# A minibinder against a Chloroflexota nucleotidyl transferase domain

## The covered surface

The binder covers a target helix lined with aromatic, basic and acidic side chains, along with a neighbouring strand, a partly hydrophobic loop and an acidic loop. This surface belongs to a polymerase nucleotidyl transferase domain-containing protein from unclassified Chloroflexota. All structures and binding effects here are inferred by computation, not observed in experiments.

Target sequence: MNLPSHLTPSERNSLEQALREVTARFPEEIRFMALFGSKARGDFGPDSDIDLLIIREGDDWQTRHAIRDPIYDANIEYTVMISPWVIGWERFQRLLSWQPGLFATLCRDAIELWRRPGTDSPLGLPESATTA

Starting binder, 92 residues: DARKRRLERLADRAGRKAERLAAERRRRAERGEANEEDSEKLEDTIDEFAKVIRYFKRLYGGEANRYIRLLLKLLAEADSDTAEDMKALVFG

Computed backbone of the complex, before any changes:
Amino acid sequence: MNLPSHLTPSERNSLEQALREVTARFPEEIRFMALFGSKARGDFGPDSDIDLLIIREGDDWQTRHAIRDPIYDANIEYTVMISPWVIGWERFQRLLSWQPGLFATLCRDAIELWRRPGTDSPLGLPESATTA
Amino acid sequence: DARKRRLERLADRAGRKAERLAAERRRRAERGEANEEDSEKLEDTIDEFAKVIRYFKRLYGGEANRYIRLLLKLLAEADSDTAEDMKALVFG
């Protein structure tokens, strides 16, 4: 996993736990997970969240809640603030078609943490060396 | 107690985030620009806040009351289908 060196041990451990739990519970539902925002760029402030993009297959509330739950557990365990953005693949593609600035920013800044085997990167990022 | 202070900071951050999202949703609704995405973001953030409060309450009891009051205010404003589930998480 390609985490920036400026993350604290708690931030690193919480992301590793969140990634492991989400991909283990939802291996076919999750398409892509990436760090974005100021923690990916390195220009964060003292109150900056850990912004985590999660692209999934569906878009229903109940599954979105279930995906977020292990992330909130990690936040509590490590006293950090991972801020998950959980969005369905079709909705994400529509959003990017209307907001090319957002797409460019994500492509520039985002750090891929996990991608479901056999899928293309939604941001055109290089494949991770290993999948967990 | 360093753990207590860390959890208070986490609860404060989650609560402030939920308040910000509630205020933005309210402002958009006042302009006739209410949308499902604002409601979804708010609901998710209140859910996170509720989970932090449950954990804090389990460890520190009634010291959670100020957070619980804020949670109840946010749940009433959000008018969410999940409000009873979130209340059960904290009070249950």

Binder helix 1 runs past target Asp49, Thr79 and Met81. Binder helix 2 follows the target helix from Trp61 to Ile76, and helix 4 reaches target Trp61. Each round mutates the incumbent, the best binder so far, and is compared with it.

## Helix 2 and the target's charged helix

Round 1. One would expect the Leu7→Ile + Ala14→Val + Glu40→Gln variant to bind more tightly than the starting design. Val14 rests against target Met81, which alanine only grazed, while position 7 stays marginal. Gln40 gives up salt bridges to target Arg64 and Arg91 but still packs on the former and hydrogen-bonds to the latter. Binder Asp47 gains a salt bridge to target Arg68. Better cover of the methionine may explain the gain, though no mutation is isolated. All three carry forward.

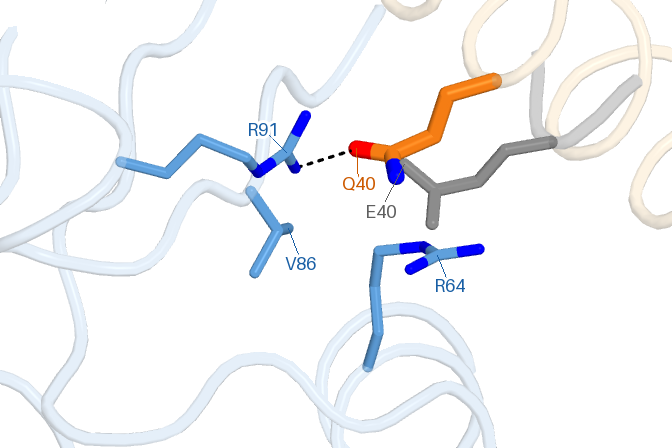
Glu40→Gln near target Arg64, Val86 and Arg91, with the old side chain gray, the new one orange and target residues blue. These views use one predicted model apiece and draw its polar contacts as dashes; the text follows the consensus of the predictions, so the two can differ.

Round 2. Looking at Asp44→Gln + Thr82→Trp today. Predicted call: greatly reduces binding. Neutral Gln44 hydrogen-bonds to the backbone of target Pro84 but forfeits the salt bridges to target Arg64 and Arg68. Trp82, despite its size, loses threonine's contact with target Trp61, and binder Leu10 comes off target Met81. Either mutation could be responsible.

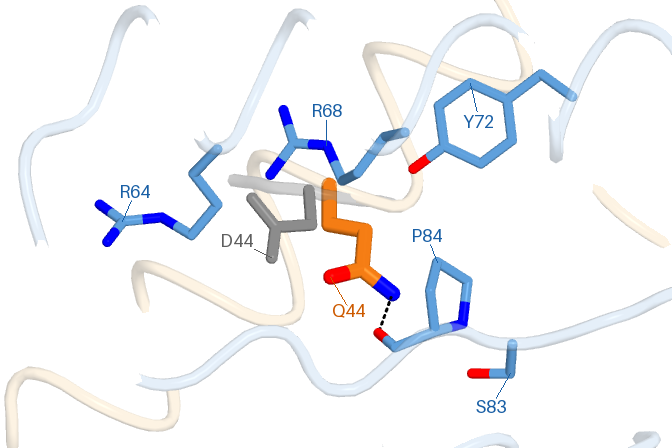
Asp44→Gln with target Arg64, Arg68, Tyr72 and Pro84.

Round 3. After Asp44→Gly + Asp47→Ala + Tyr55→Asp, the predicted affinity is far lower. The old aspartates engaged target Arg64, His65 and Arg68, and Tyr55 lay against target Ile76. The variant cannot be placed reliably on the target, so its contacts are unknown. A carboxylate facing that isoleucine is one plausible cost.

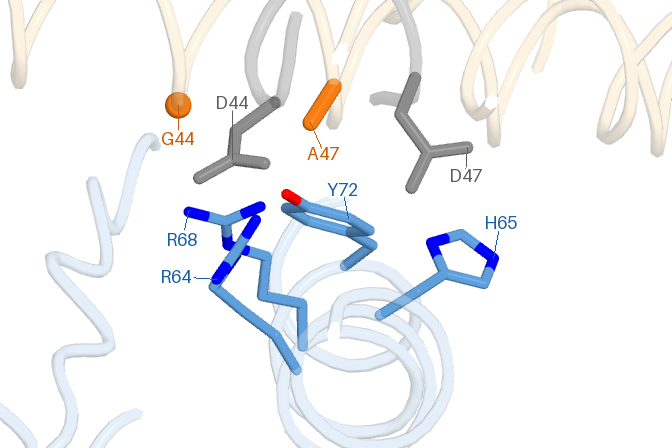
Asp44→Gly + Asp47→Ala with target Arg64, His65, Arg68 and Tyr72.

Round 4. One would expect Leu10→Val + Gln40→Asp + Val52→Leu to bind much more weakly than the incumbent. The shorter Val10 loses leucine's packing on target Ile76 and Met81, while Leu52 still meets target Ile76. Asp40 restores salt bridges to target Arg64 and Arg91, but binder Glu43 and Asp47 lose theirs. Charge pairs seem merely redistributed while hydrophobic contact shrinks.

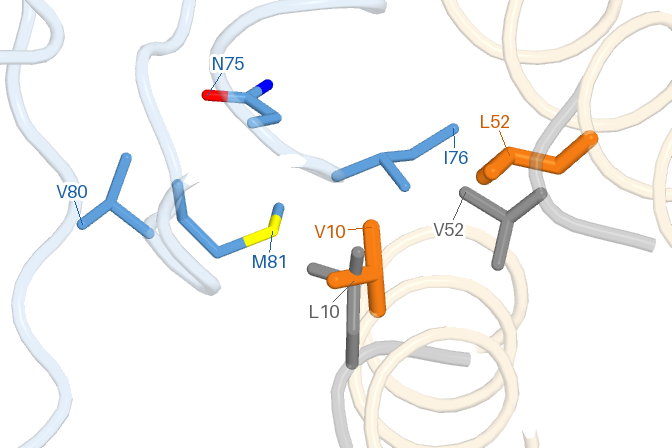
Leu10→Val + Val52→Leu with target Asn75, Ile76, Val80 and Met81.

Round 5. Looking at Arg6→Asn + Glu37→Trp + Lys51→Thr today. Predicted call: sharply reduces binding. Thr51 hydrogen-bonds to target His65 but cannot replace lysine's salt bridges to target Asp69 and Asp73. Trp37 trades a salt bridge with target Arg91 for packing on target Leu95, and Asn6 stays on target Thr79. The binder shifts, possibly because those charge pairs held it in register.

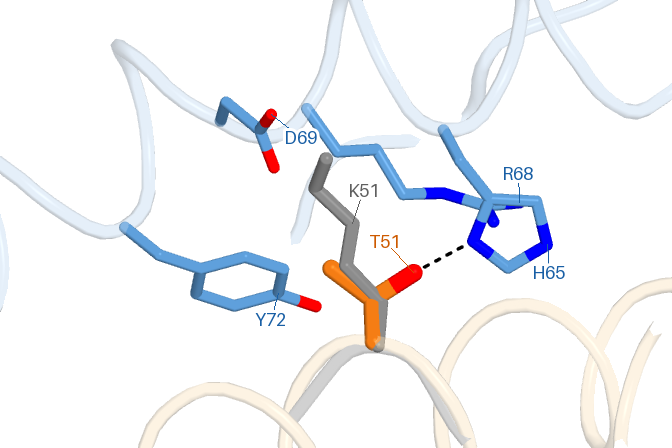
Lys51→Thr, with the old binder laid onto the new pose, near target His65, Arg68, Asp69 and Tyr72.

## The acidic loop and target Trp61

Round 6. After Arg13→Thr + Glu43→Phe + Asp47→Leu, the modelled affinity is much lower. Thr13 keeps arginine's contact with target Met81. Phe43 and Leu47 lean on target Trp61 and His65, replacing hydrogen bonds to those residues and salt bridges to target Arg64 and Arg68. Binder Glu37 also parts from target Arg91. The new packing apparently does not repay the polar losses.

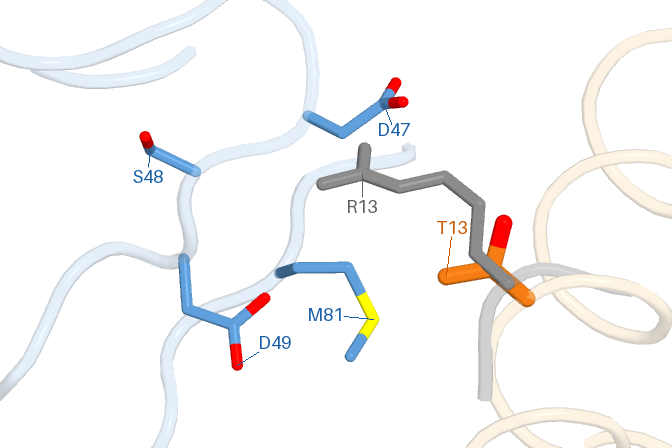
Arg13→Thr with target Asp47, Ser48, Asp49 and Met81.

Round 7. One would expect Arg6→Lys + Lys17→Asn + Tyr55→Leu to hold the target far more weakly. Lys17 formed a salt bridge with target Asp49 and a hydrogen bond with target Ser83, and the short, neutral Asn17 makes neither. Lys6 retreats to the edge of target Thr79, while Leu55 preserves contact with target Ile76. Position 17 is the likeliest cause, though it is not tested alone.

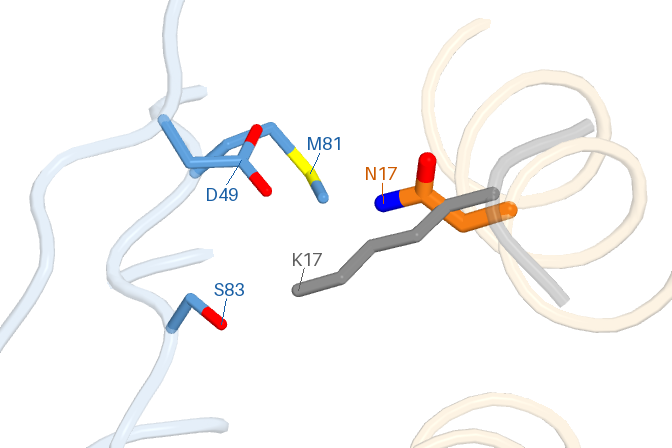
Lys17→Asn with target Asp49, Met81 and Ser83.

Round 8. Looking at Ile7→Phe + Arg13→Lys + Glu43→Tyr today. Predicted call: strongly reduces binding. Phe7 now reaches target Ile76 and Lys13 stays on target Met81, but binder Leu10 leaves that methionine. Tyr43 finds no lasting partner where glutamate bonded to target Trp61 and Arg64. As in round 6, an aromatic ring may be a poor substitute for this acid.

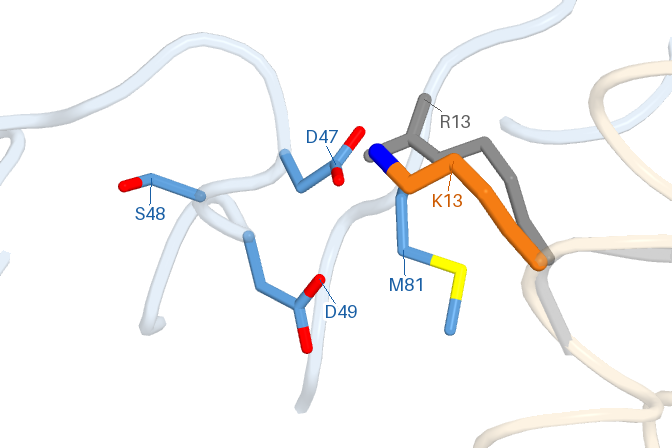
Arg13→Lys with target Asp47, Ser48, Asp49 and Met81.

## Around target Tyr72

Round 9. After Leu10→Ala + Asp44→Ala + Glu48→Tyr, the computed affinity is lower. Ala10 loses touch with target Ile76 and Met81. Ala44 drops the salt bridges to the target arginines but retains its backbone hydrogen bond to target Tyr72. Tyr48 gives up a hydrogen bond to target Asn75 and spreads over target Tyr72, Asn75, Ile76 and Met81, which may partly offset the losses.

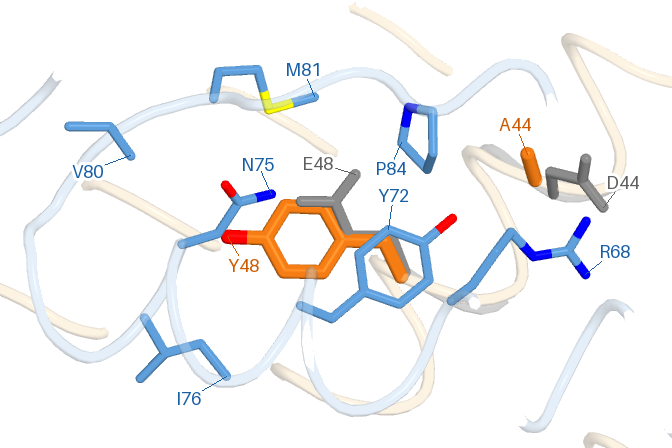
Glu48→Tyr + Asp44→Ala with target Arg68, Tyr72, Asn75, Ile76 and Met81.

Round 10. One would expect Asp44→Gly + Asp47→Ile to bind more tightly than the incumbent. The salt bridges from these positions disappear, but Gly44 keeps the backbone hydrogen bond to target Tyr72, and Ile47 settles against that ring. On helix 1, binder Arg3 gains hydrogen bonds to the backbone of target Ile76 and Glu77, and binder Ile7 meets target Thr79. Glycine beside a branched hydrophobe may allow a closer fit. Gly44 also appears in round 3, so its companions evidently matter. Both mutations carry forward.

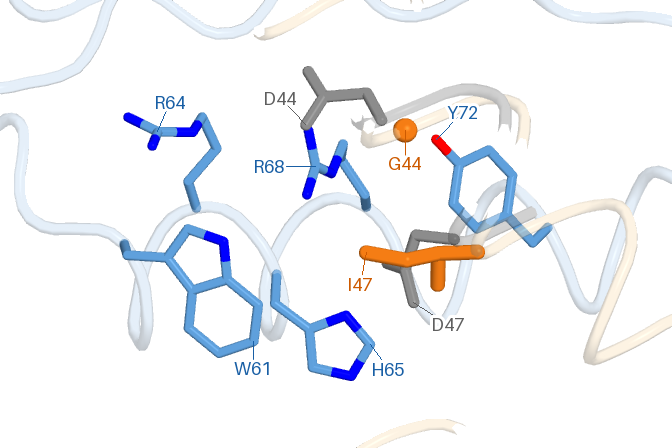
Asp44→Gly + Asp47→Ile with target Trp61, Arg64, His65, Arg68 and Tyr72.

Round 11. Looking at Glu19→Gln + Leu42→Phe + Glu48→Leu today. Predicted call: enhances binding. Leu48 loses glutamate's hydrogen bond to target Asn75 but spans target Tyr72 and Met81, a setting that should suit a nonpolar side chain. Binder Arg13 gains a salt bridge to target Asp49 and binder Lys17 packs on target Met81, although binder Leu10 leaves target Ile76. Positions 19 and 42 have no stable target contact before or after, so any contribution is probably indirect. This variant becomes the incumbent.

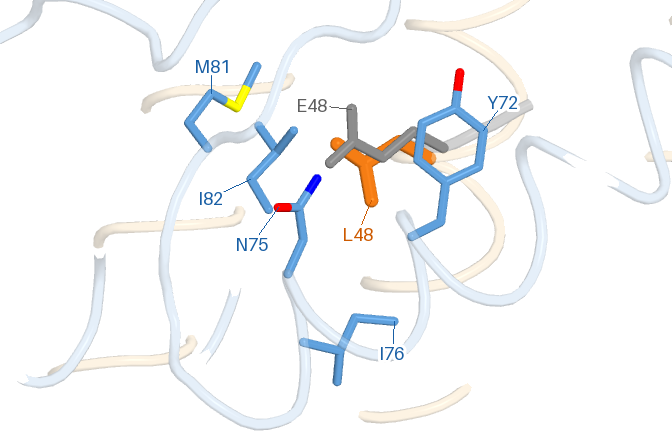
Glu48→Leu with target Tyr72, Asn75, Ile76 and Met81.

## Target Asp49 and Arg91

Round 12. After Arg13→Asn + Lys17→Ser + Glu36→Gln, the predicted affinity is far lower. Asn13 and Ser17 only brush the target loop where the long basic residues paired with Asp49. The contacts that binder Arg3 and Ile7 gained in round 10 vanish too, suggesting that helix 1 loosens along its length. Gln36 moves onto target Arg91, apparently too little to compensate.

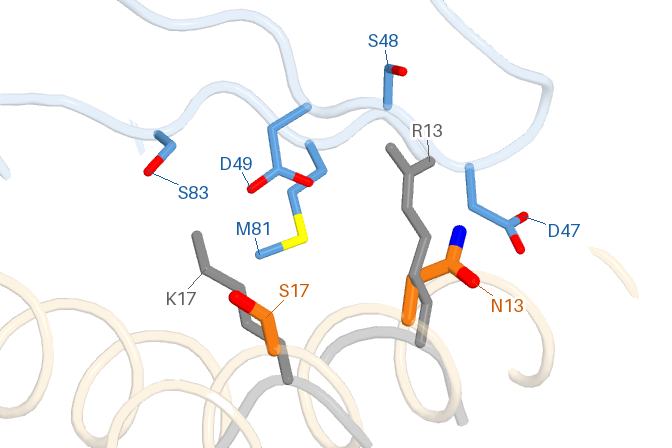
Arg13→Asn + Lys17→Ser with target Asp47, Asp49, Met81 and Ser83.

Round 13. One would expect Arg13→Gln + Glu37→Arg + Ile47→Ala to bind much less tightly. Gln13 keeps target Met81 but releases the acidic loop, and binder Arg3 and Ile7 again lose their holds. Arg37 lies on target Trp85, its reversed charge unable to pair with target Arg91. Ala47 scarcely reaches target Tyr72, where isoleucine covered that ring and target His65. Each mutation could contribute.

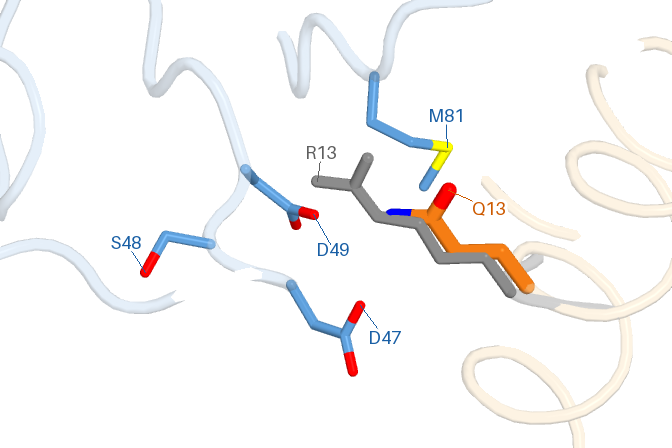
Arg13→Gln with target Asp47, Ser48, Asp49 and Met81.

## The periphery and the length of the target helix

Round 14. Looking at Asp81→Leu + Asp85→Ala today. Predicted call: does next to nothing to binding. Neither helix 4 position holds on to the target before or after, which probably explains why removing these charges matters so little. The incumbent stays.

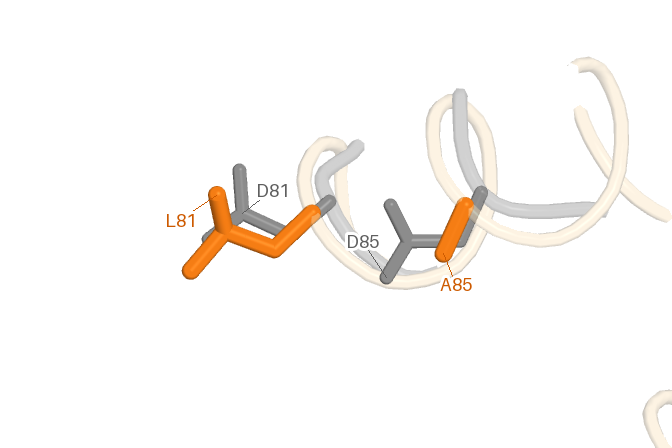
Asp81→Leu + Asp85→Ala, with no target residue close enough to draw.

Round 15. After Thr45→Ser + Val52→Ser + Tyr55→Ala, the expected affinity is much lower. Val52 and Tyr55 covered target Ile76, which their small replacements hardly reach. Ser45 loses a faint contact with target Tyr72, and binder Gly44 loses its hydrogen bond there. Binder Leu10 regains packing on target Ile76 and Met81, but this seems no substitute for cover from helix 2.

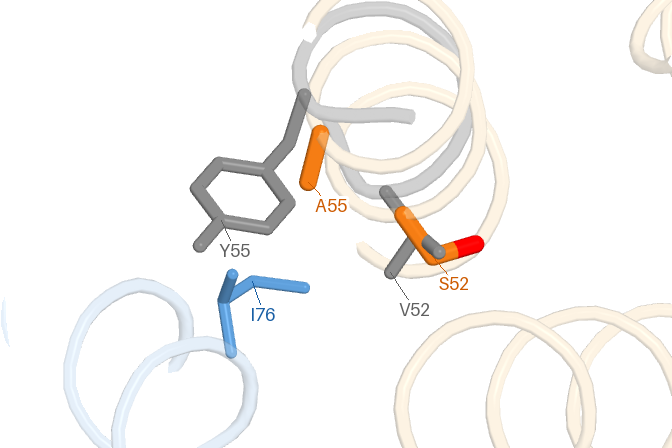
Val52→Ser + Tyr55→Ala with target Ile76.

Round 16. One would expect Asn35→Asp + Asp85→Ala to bind about as tightly as the incumbent. Loop position 35 and helix 4 position 85 lack a steady target partner in either form, consistent with tolerance of charge changes away from the interface. Neither mutation is kept.

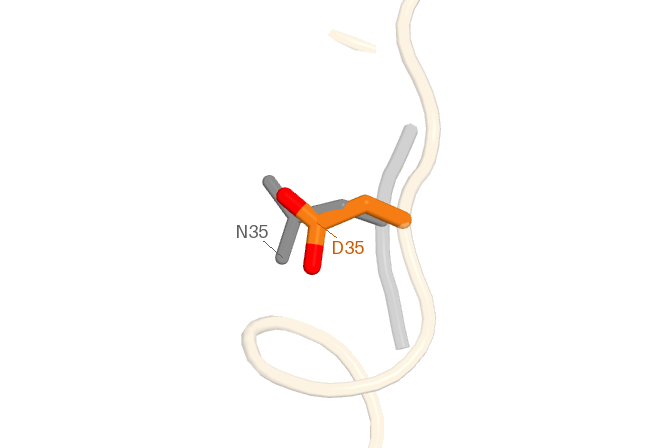
Asn35→Asp, with no target residue near enough to show.

Round 17. Looking at Arg3→Asn + Glu43→Met + Gly44→Asp today. Predicted call: reduces binding. Asp44 recovers its salt bridges to target Arg64 and Arg68. However, Asn3 lets go of the backbone of target Ile76 and Glu77, Met43 loses glutamate's bonds to target Trp61 and Arg68, and binder Ile47 slips off target His65. These losses appear to outweigh the restored charge pairs, and the incumbent stands.

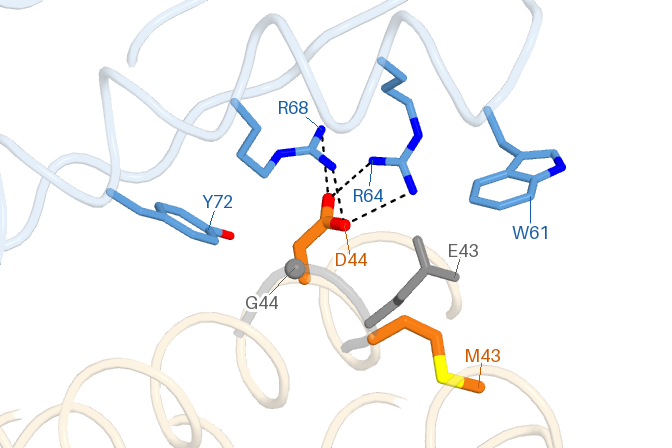
Gly44→Asp + Glu43→Met with target Trp61, Arg64, Arg68 and Tyr72.

## The whole interface

The best design is the round 11 variant, carrying Leu7→Ile + Ala14→Val + Glu19→Gln + Glu40→Gln + Leu42→Phe + Asp44→Gly + Asp47→Ile + Glu48→Leu. It is predicted to bind far better than the start, with a confidently modelled interface.

Final binder: DARKRRIERLADRVGRKAQRLAAERRRRAERGEANEEDSQKFEGTIILFAKVIRYFKRLYGGEANRYIRLLLKLLAEADSDTAEDMKALVFG

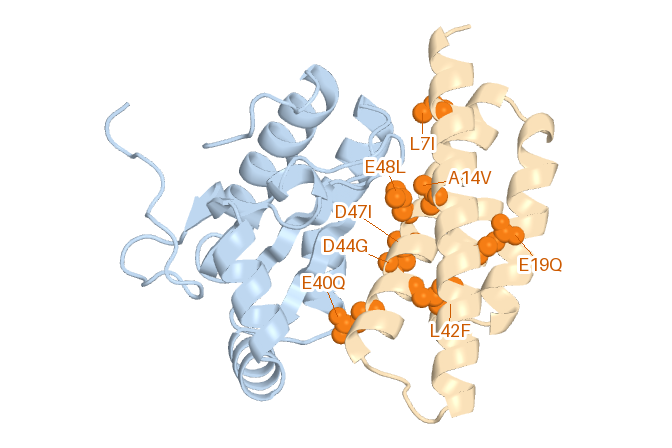
The whole final complex, with the target pale blue, the binder pale orange and side chains that differ from the start as orange spheres.

The predictions favor a nonpolar centre flanked by matched charges, though every preference is inferred from mutations made in groups. At the centre, binder Ile47 and Leu48 pack around target Tyr72, with Gly44 supplying a backbone hydrogen bond. Binder Val14 covers target Met81, and binder Val52 and Tyr55 cover target Ile76.

Around them, the predictions favor long basic side chains on the binder: Arg13 and Lys17 at target Asp49, Lys51 at target Asp69 and Asp73, and Arg3 at the end of the target helix. They also favor binder Glu37 opposite target Arg91, and binder Glu43 opposite target Trp61 and Arg68.

The changes to avoid on the binder are replacing Arg13, even with lysine, shortening Lys17 or Lys51, putting hydrophobes at 43, and trimming the side chains at 47, 52 or 55. An added salt bridge does not guarantee better predicted binding, and near target Tyr72 the models prefer a glycine and isoleucine pair to the original aspartates.